# Designing a minibinder for a beta-hydroxyacyl-ACP dehydratase

The target is a beta-hydroxyacyl-ACP dehydratase from an unclassified member of the Lentisphaerota.

Target sequence: MPQLFTEFDKTENIAMDVTQIMSLLPHRYPFLLVDNIISVIGTHVVAVKNTTYNEPIFRGYTPDYAVLSGAIQSEIVAQCGCASVLMRPGNQGKLAYYMSIDEAEFYHPVHPGDQLVCEVDLPEGKSRFGRGDGFIKVGDKVVSRTAMTFALISPETAPKEATE

Starting binder sequence: GDDDDPNARLRIRFKYDKGNGNIIITITLENGKEYELVIDISDIDLSDEDDRAAVEEAISKFIQKVVKETGDEELYPYMYDLYLLLPFI

Modelled complex:
Amino acid sequence: MPQLFTEFDKTENIAMDVTQIMSLLPHRYPFLLVDNIISVIGTHVVAVKNTTYNEPIFRGYTPDYAVLSGAIQSEIVAQCGCASVLMRPGNQGKLAYYMSIDEAEFYHPVHPGDQLVCEVDLPEGKSRFGRGDGFIKVGDKVVSRTAMTFALISPETAPKEATE
Amino acid sequence: GDDDDPNARLRIRFKYDKGNGNIIITITLENGKEYELVIDISDIDLSDEDDRAAVEEAISKFIQKVVKETGDEELYPYMYDLYLLLPFI
């Protein structure tokens, strides 16, 4: 179990490199899409994905037009949100399962060489179902947004009088 | 809000209306003109390859129609974005 986030201070900025993200998320190469998280303050998360033409995600799209698919963009939003939620107090040991895309909107194509800045706002809720709303920017342009539903699975509940 | 681009020349929206069993795709142009496709998938199993191909064909025809009317070939890559969302609903 990672010890990075035993206390969540909503006023402190938290940044994580990919190794720290790997301690939260089960995804590994080539499905871990978030390169780093540069800010977590309260319910607001900012993360980065860099793109390069040699990534497998460009191989089978179209031979003469290299565009980052909307599905991959939505998955970036999902991974960013899941990492943020899993590091909150009370969520340690839980799993976040991606359930569905509720809405997606696309404004500009994303090409190899673009640096994607993903911003996600994930309000704290009482339900085991969470809603992730996020968008992706390249420079000053918002290129896409995604609204999705995910579930938090709590495999067990620790006793209140646990010694550790 | 701050999670969209109100100045975008072209906006493509995908929405799954689970209550009515519809996929709704909206293309909004810079001048505010909208094109809308509503696909009733209430009797469709998107895990089935033939059913999914039928939905993809409807999307393809819709994009081709809008490109024919507008000349905006930048819409073609969005066709693939929309296809790739189908397994996630």

All structures and binding effects described here are predicted by computation, and none has been measured.

## The binder's first strand and its flanking contacts

The first mutant changes binder Leu10 to Glu, Tyr78 to Ala and Leu84 to Val. Leu10 grazes target Phe106 and Tyr107, Tyr78 rests on target Phe106, and Leu84 on target Tyr61. The combination is predicted to weaken binding, so the starting design stays. Val84 meets target Ala71, but Ala78 has no stable partner, and the binder's N-terminal loop loses packing against target Tyr107. Removing the ring at 78 may leave a gap.

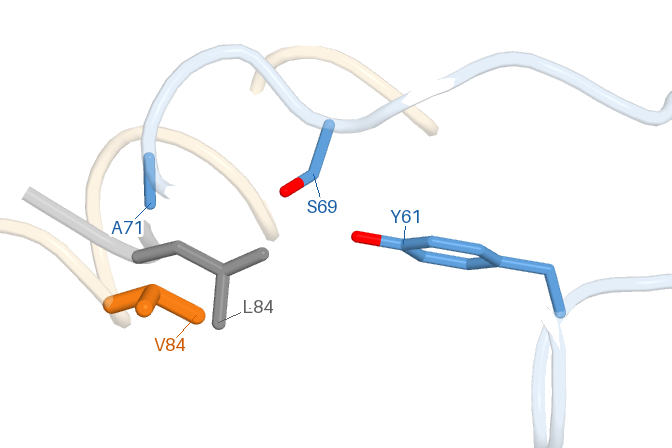
Leu84 to Val near target Tyr61, Ser69 and Ala71, with the old side chain gray, the new one orange and target residues blue. Dashes in these pictures mark polar contacts in a single prediction; only those that persist from model to model count as bonds in the text.

Next come Asp5 to Asn, Arg11 to Lys and Leu84 to Ala. Asp5 and Arg11 lie against target Tyr107, Asp5 hydrogen-bonds to target His108, and Leu84 meets target Tyr61. Predicted to be neutral, this mutant is not kept. Asn5 and Lys11 preserve the packing, while the hydrogen bond and the leucine's contact disappear, suggesting that neither is essential.

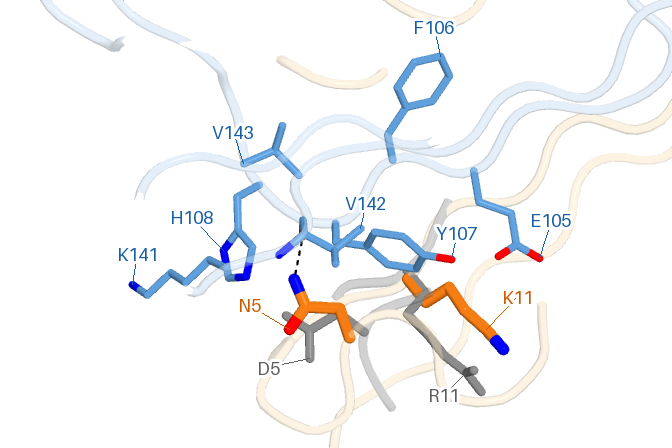
Asp5 to Asn and Arg11 to Lys around target Tyr107 and His108.

Leu10 to Phe, at the interface's margin, is paired with Arg13 to Asp. Arg13 lies across target Glu103 and Glu105, forming a salt bridge with the former. The pair is expected to hurt greatly, and no reliable bound arrangement emerges. Repulsion between the new aspartate and those glutamates is a plausible cause.

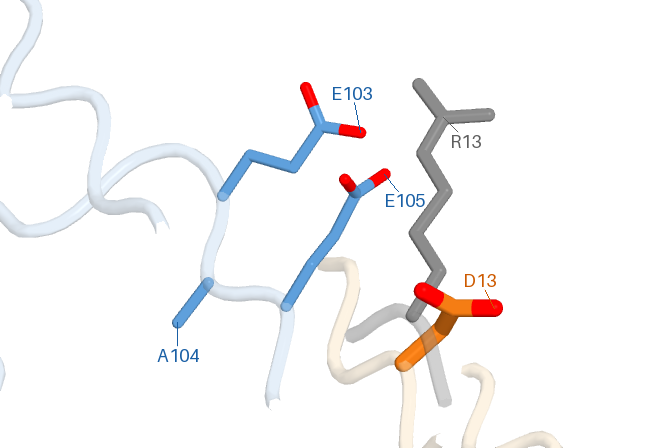
Arg13 to Asp beside target Glu103, Ala104 and Glu105.

Asp4 to Tyr and Pro77 to Ile replace, respectively, a neighbor of target Tyr107 and a helix residue touching target Tyr61 and Tyr65. Predicted binding hardly changes, and neither is adopted. Tyr4 retains its partner, Ile77 reaches target Val67, and binder Glu74 meets target Pro109. Lost contacts with target Tyr61 may offset these gains.

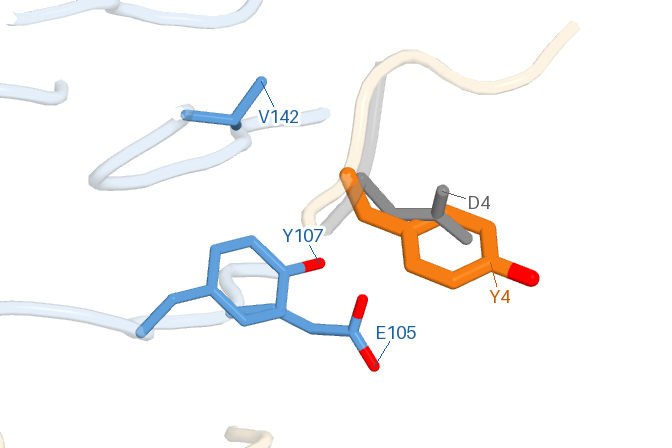
Asp4 to Tyr near target Glu105, Tyr107 and Val142.

Ile12 to Gln and Tyr78 to Phe both concern target Phe106, which pairs with the backbone of Ile12 and supports Tyr78. Together they are predicted to be deleterious. Both contacts survive, but binder Asp4 and Asp5 release target Tyr107, and the bond to target His108 breaks. The cost may lie in this loosened loop.

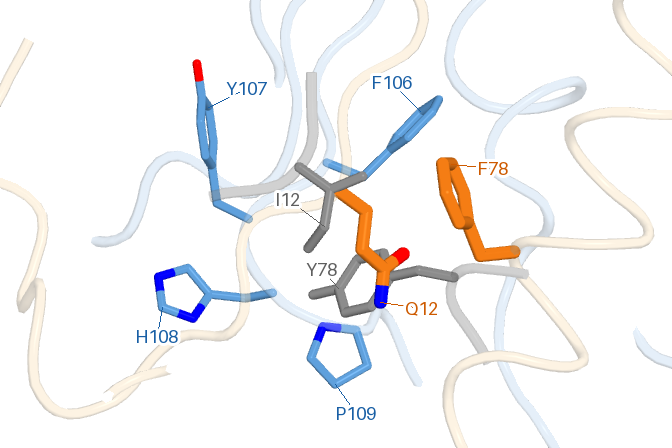
Ile12 to Gln and Tyr78 to Phe along target Phe106 through Pro109.

Another mutant takes Asp3 to Pro and Arg11 to Gln, at residues resting on target Phe135 and Tyr107, respectively. It is expected to hurt. Pro3 only brushes target Arg145, and although Gln11 keeps its partner, binder Asp4, Asp5 and Ala8 leave that tyrosine. Perhaps a positive charge at 11 helps position the acidic loop.

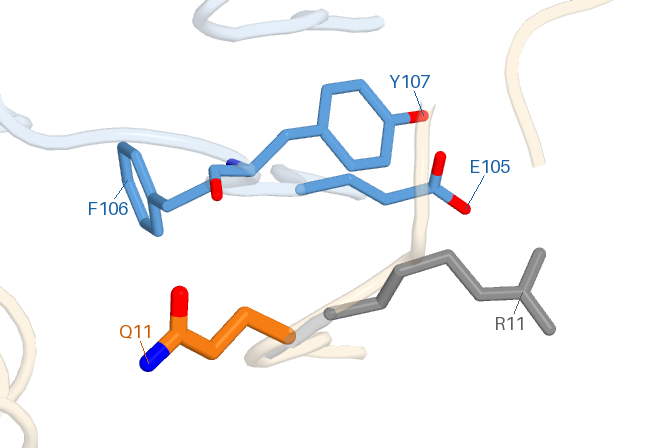
Arg11 to Gln beside target Glu105, Phe106 and Tyr107.

Leu10 to Phe and Leu84 to Phe enlarge one residue skimming target Phe106 and Tyr107 and another touching target Tyr61. This is predicted to weaken binding, leaving the starting sequence as the best design so far. Phe84 contacts target Tyr61 and Ser69, but binder Phe88 loses target Tyr98 and its backbone bond to target Ile101. The added bulk may displace the helix end.

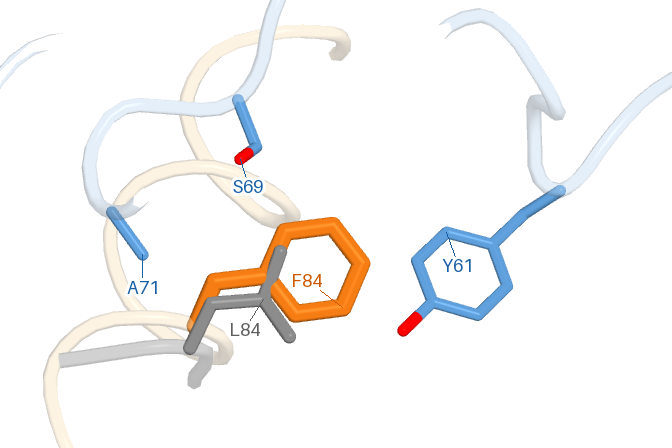
Leu84 to Phe among target Tyr61, Ser69 and Ala71.

## The binder's second helix and N-terminal loop

Asp2 to Pro accompanies Phe88 to Met. Asp2 has no lasting partner, whereas Phe88 sits against target Tyr98 and Ile101. The pair is predicted to strengthen binding and is carried forward. Met88 keeps those contacts, including the backbone bond, and adds target Ala71, while Pro2 lightly meets target Phe135 and Val142. Flexible methionine may fit better, or proline may steady the loop.

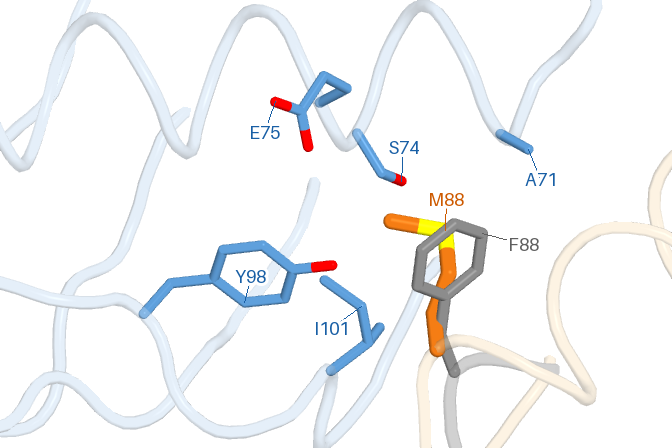
Phe88 to Met among target Ala71, Ser74, Glu75, Tyr98 and Ile101.

On this background come Asp3 to Pro, Pro77 to Ile and Leu84 to Asp. Asp3 contacts target Phe135, Pro77 contacts target Tyr65, and Leu84 now only grazes target Ser69 and Ala71. The mutant is expected to help and becomes the best design so far. Pro3 keeps its partner and Asp84 remains peripheral, while binder Pro2, Glu74 and Ile77 gain target Asp133, Pro109 and Val67, respectively. Adjacent prolines may stiffen the loop in a useful shape, which could explain why Pro3 brings no evident benefit without Pro2.

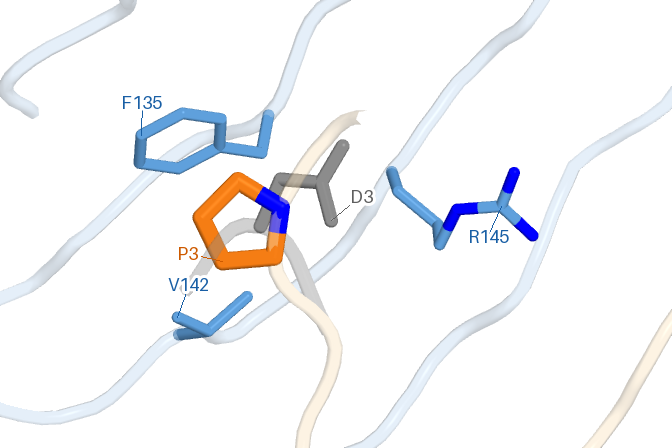
Asp3 to Pro near target Phe135, Val142 and Arg145.

Asp4 to Asn and Tyr78 to Phe alter the neighbors of target Tyr107 and Phe106, respectively. The result is predicted to be deleterious and is discarded. Phe78 adds packing with target His108 and Pro109, yet Asn4 loses its hold. The loop contact or the tyrosine hydroxyl may matter more than the extra packing.

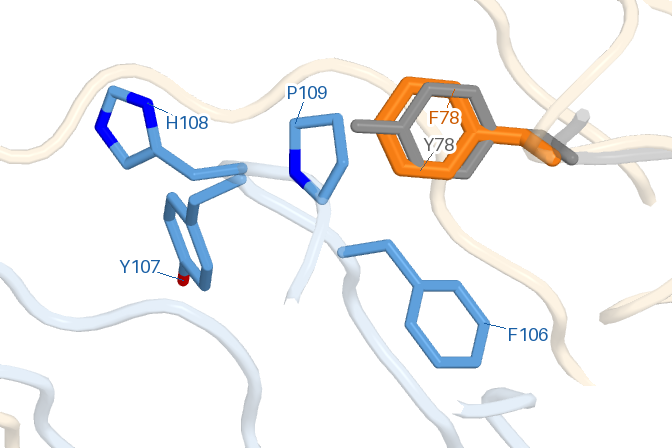
Tyr78 to Phe beside target Phe106, His108 and Pro109.

The next replacements are Ile12 to Lys, Lys18 to Asn and Leu85 to Ile. Ile12 pairs with target Phe106, Lys18 bonds to target Ser100 and Asp102, and Leu85 touches target Ala71 and Phe106. Their net effect is predicted to be neutral, and none is retained. Lys12 keeps the backbone bond and Ile85 the packing, but Asn18 disengages. New bonds from binder Pro2 and Asp4 to target Arg145 may compensate.

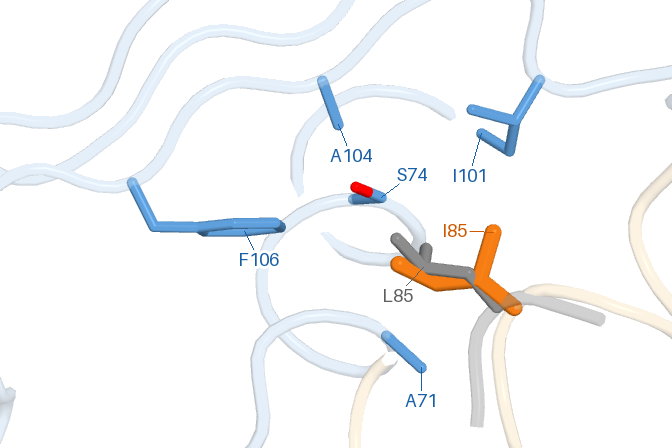
Leu85 to Ile near target Ala71, Ile101 and Phe106.

Gly1 to Ser alters a terminus without stable contacts, while Asp81 to Ser alters a residue lying against target Ser69 and Gly70. Predicted to be beneficial, both are carried forward. Ser1 stays free, Ser81 preserves the aspartate's hydrogen bond to the backbone of target Gly70, and binder Met88 gains target Ser74. Serine may supply that bond without the cost of partly burying a charge.

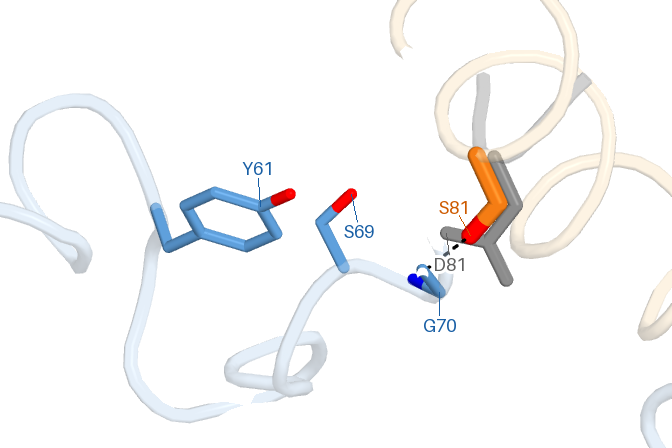
Asp81 to Ser beside target Tyr61, Ser69 and Gly70.

## Around target Phe106 and Tyr107

Arg11 to Tyr, Arg13 to Lys and Phe14 to Val all fall in the binder's first strand. Arg11 meets target Tyr107, Arg13 spans target Glu103 and Glu105, and Phe14 pairs with the backbone of target Ala104. The mutant is predicted to weaken binding sharply and is dropped. Strand pairing persists, but Lys13 moves the salt bridge to target Glu105, and the loop loses contacts with target Asp133, Tyr107 and His108. Backbone pairing alone seems insufficient.

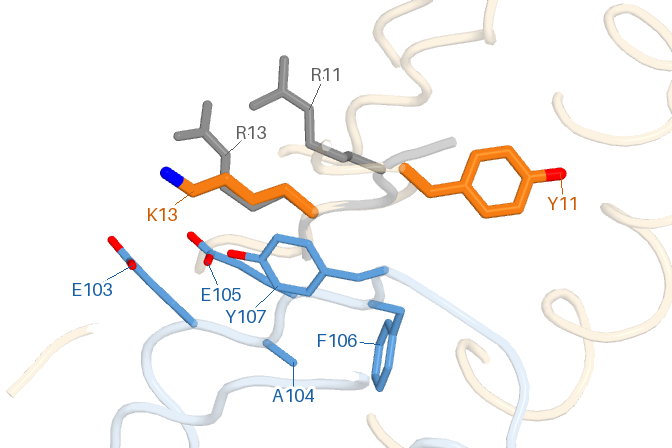
Arg13 to Lys and Arg11 to Tyr along target Glu103 through Tyr107.

Pro3 to Tyr and Arg11 to Phe put rings in place of residues touching target Phe135 and Tyr107, respectively. This is expected to hurt severely. Phe11 keeps its partner, but Tyr3 finds none, and binder Pro2, Asp4 and Asp5 lose packing. As in the preceding mutant, an aromatic residue at 11 may dislodge the loop, and losing Pro3 could add to the damage.

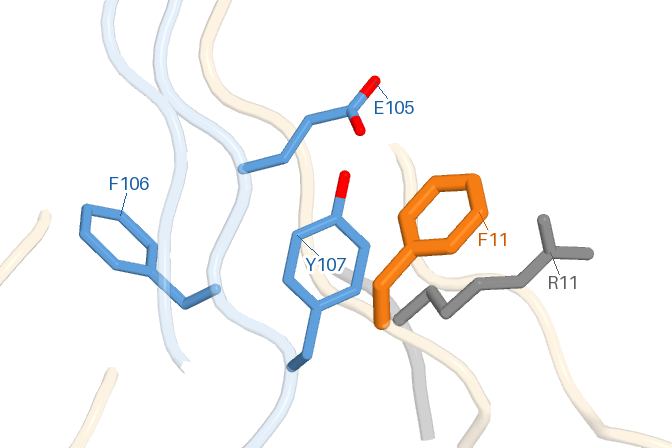
Arg11 to Phe near target Glu105, Phe106 and Tyr107.

The unchanged best design so far then receives Ile12 to Asn, Lys15 to Asn and Tyr78 to Ile. Ile12 and Tyr78 engage target Phe106, while Lys15 skims target Asp102 and Glu103. These replacements are predicted to be strongly deleterious. The binder cannot be placed with confidence, so contacts offer no explanation.

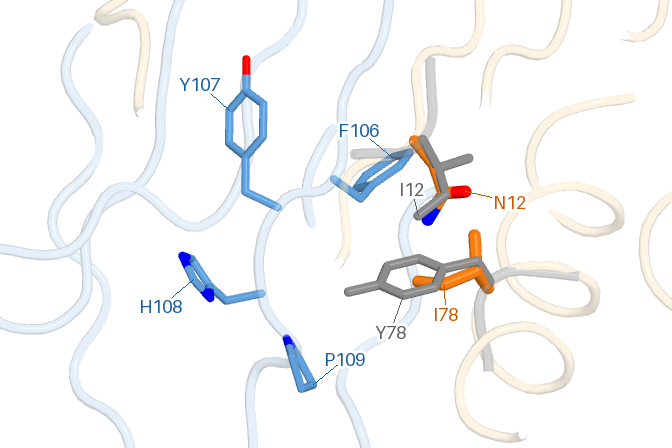
Ile12 to Asn and Tyr78 to Ile with target Phe106 through Pro109.

Asp4 to Gly and Tyr78 to Ala trim side chains that rest on target Tyr107 and Phe106, respectively. The mutant is predicted to weaken binding and is set aside. Gly4 makes only glancing contacts, Ala78 has no stable one, and binder Asp84 loses a hydrogen bond to target Ser69. Reduced packing on the two target rings is a likely cause.

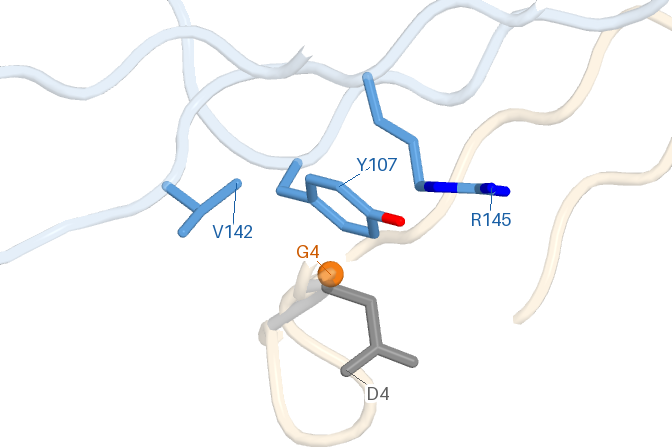
Asp4 to Gly near target Tyr107, Val142 and Arg145.

## The whole interface

The overall best design carries Gly1 to Ser, Asp2 to Pro, Asp3 to Pro, Pro77 to Ile, Asp81 to Ser, Leu84 to Asp and Phe88 to Met. It is predicted to bind far better than the start, with a confidently modelled interface.

Final binder sequence: SPPDDPNARLRIRFKYDKGNGNIIITITLENGKEYELVIDISDIDLSDEDDRAAVEEAISKFIQKVVKETGDEELYIYMYSLYDLLPMI

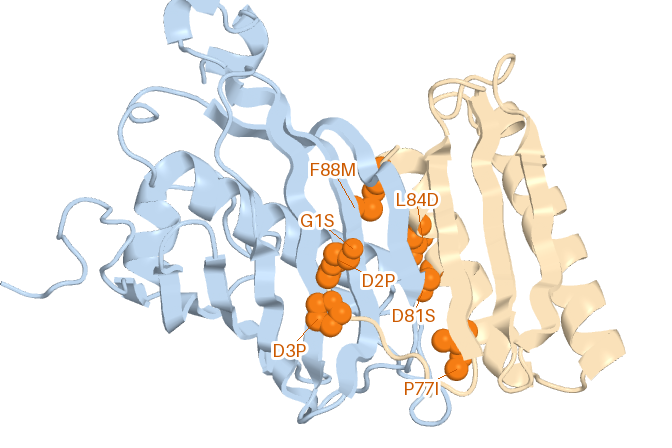
The final complex, with the target pale blue, the binder pale orange and side chains that differ from the start as orange spheres.

Because every mutant combines replacements, preferences at single positions remain inferences. The predictions favor a binder strand whose backbone at 12, 14 and 16 pairs with target Phe106, Ala104 and Asp102, with Arg13 facing the target's glutamates and Arg or Lys at 11. In the loop, they favor prolines at 2 and 3 against target Phe135, and side chains at 4 and 5 that stay on target Tyr107.

Along the binder's helix, they favor Ile77 against target Val67, Tyr78 against target Phe106, a small hydrogen-bonding residue at 81, Leu or Ile at 85, and flexible, hydrophobic Met88 beside target Ile101. Position 84 appears to tolerate Ala or Asp. The predictions argue against replacing Tyr78 or Arg13, placing Gln or an aromatic ring at 11, and adding bulk at 10 and 84 together.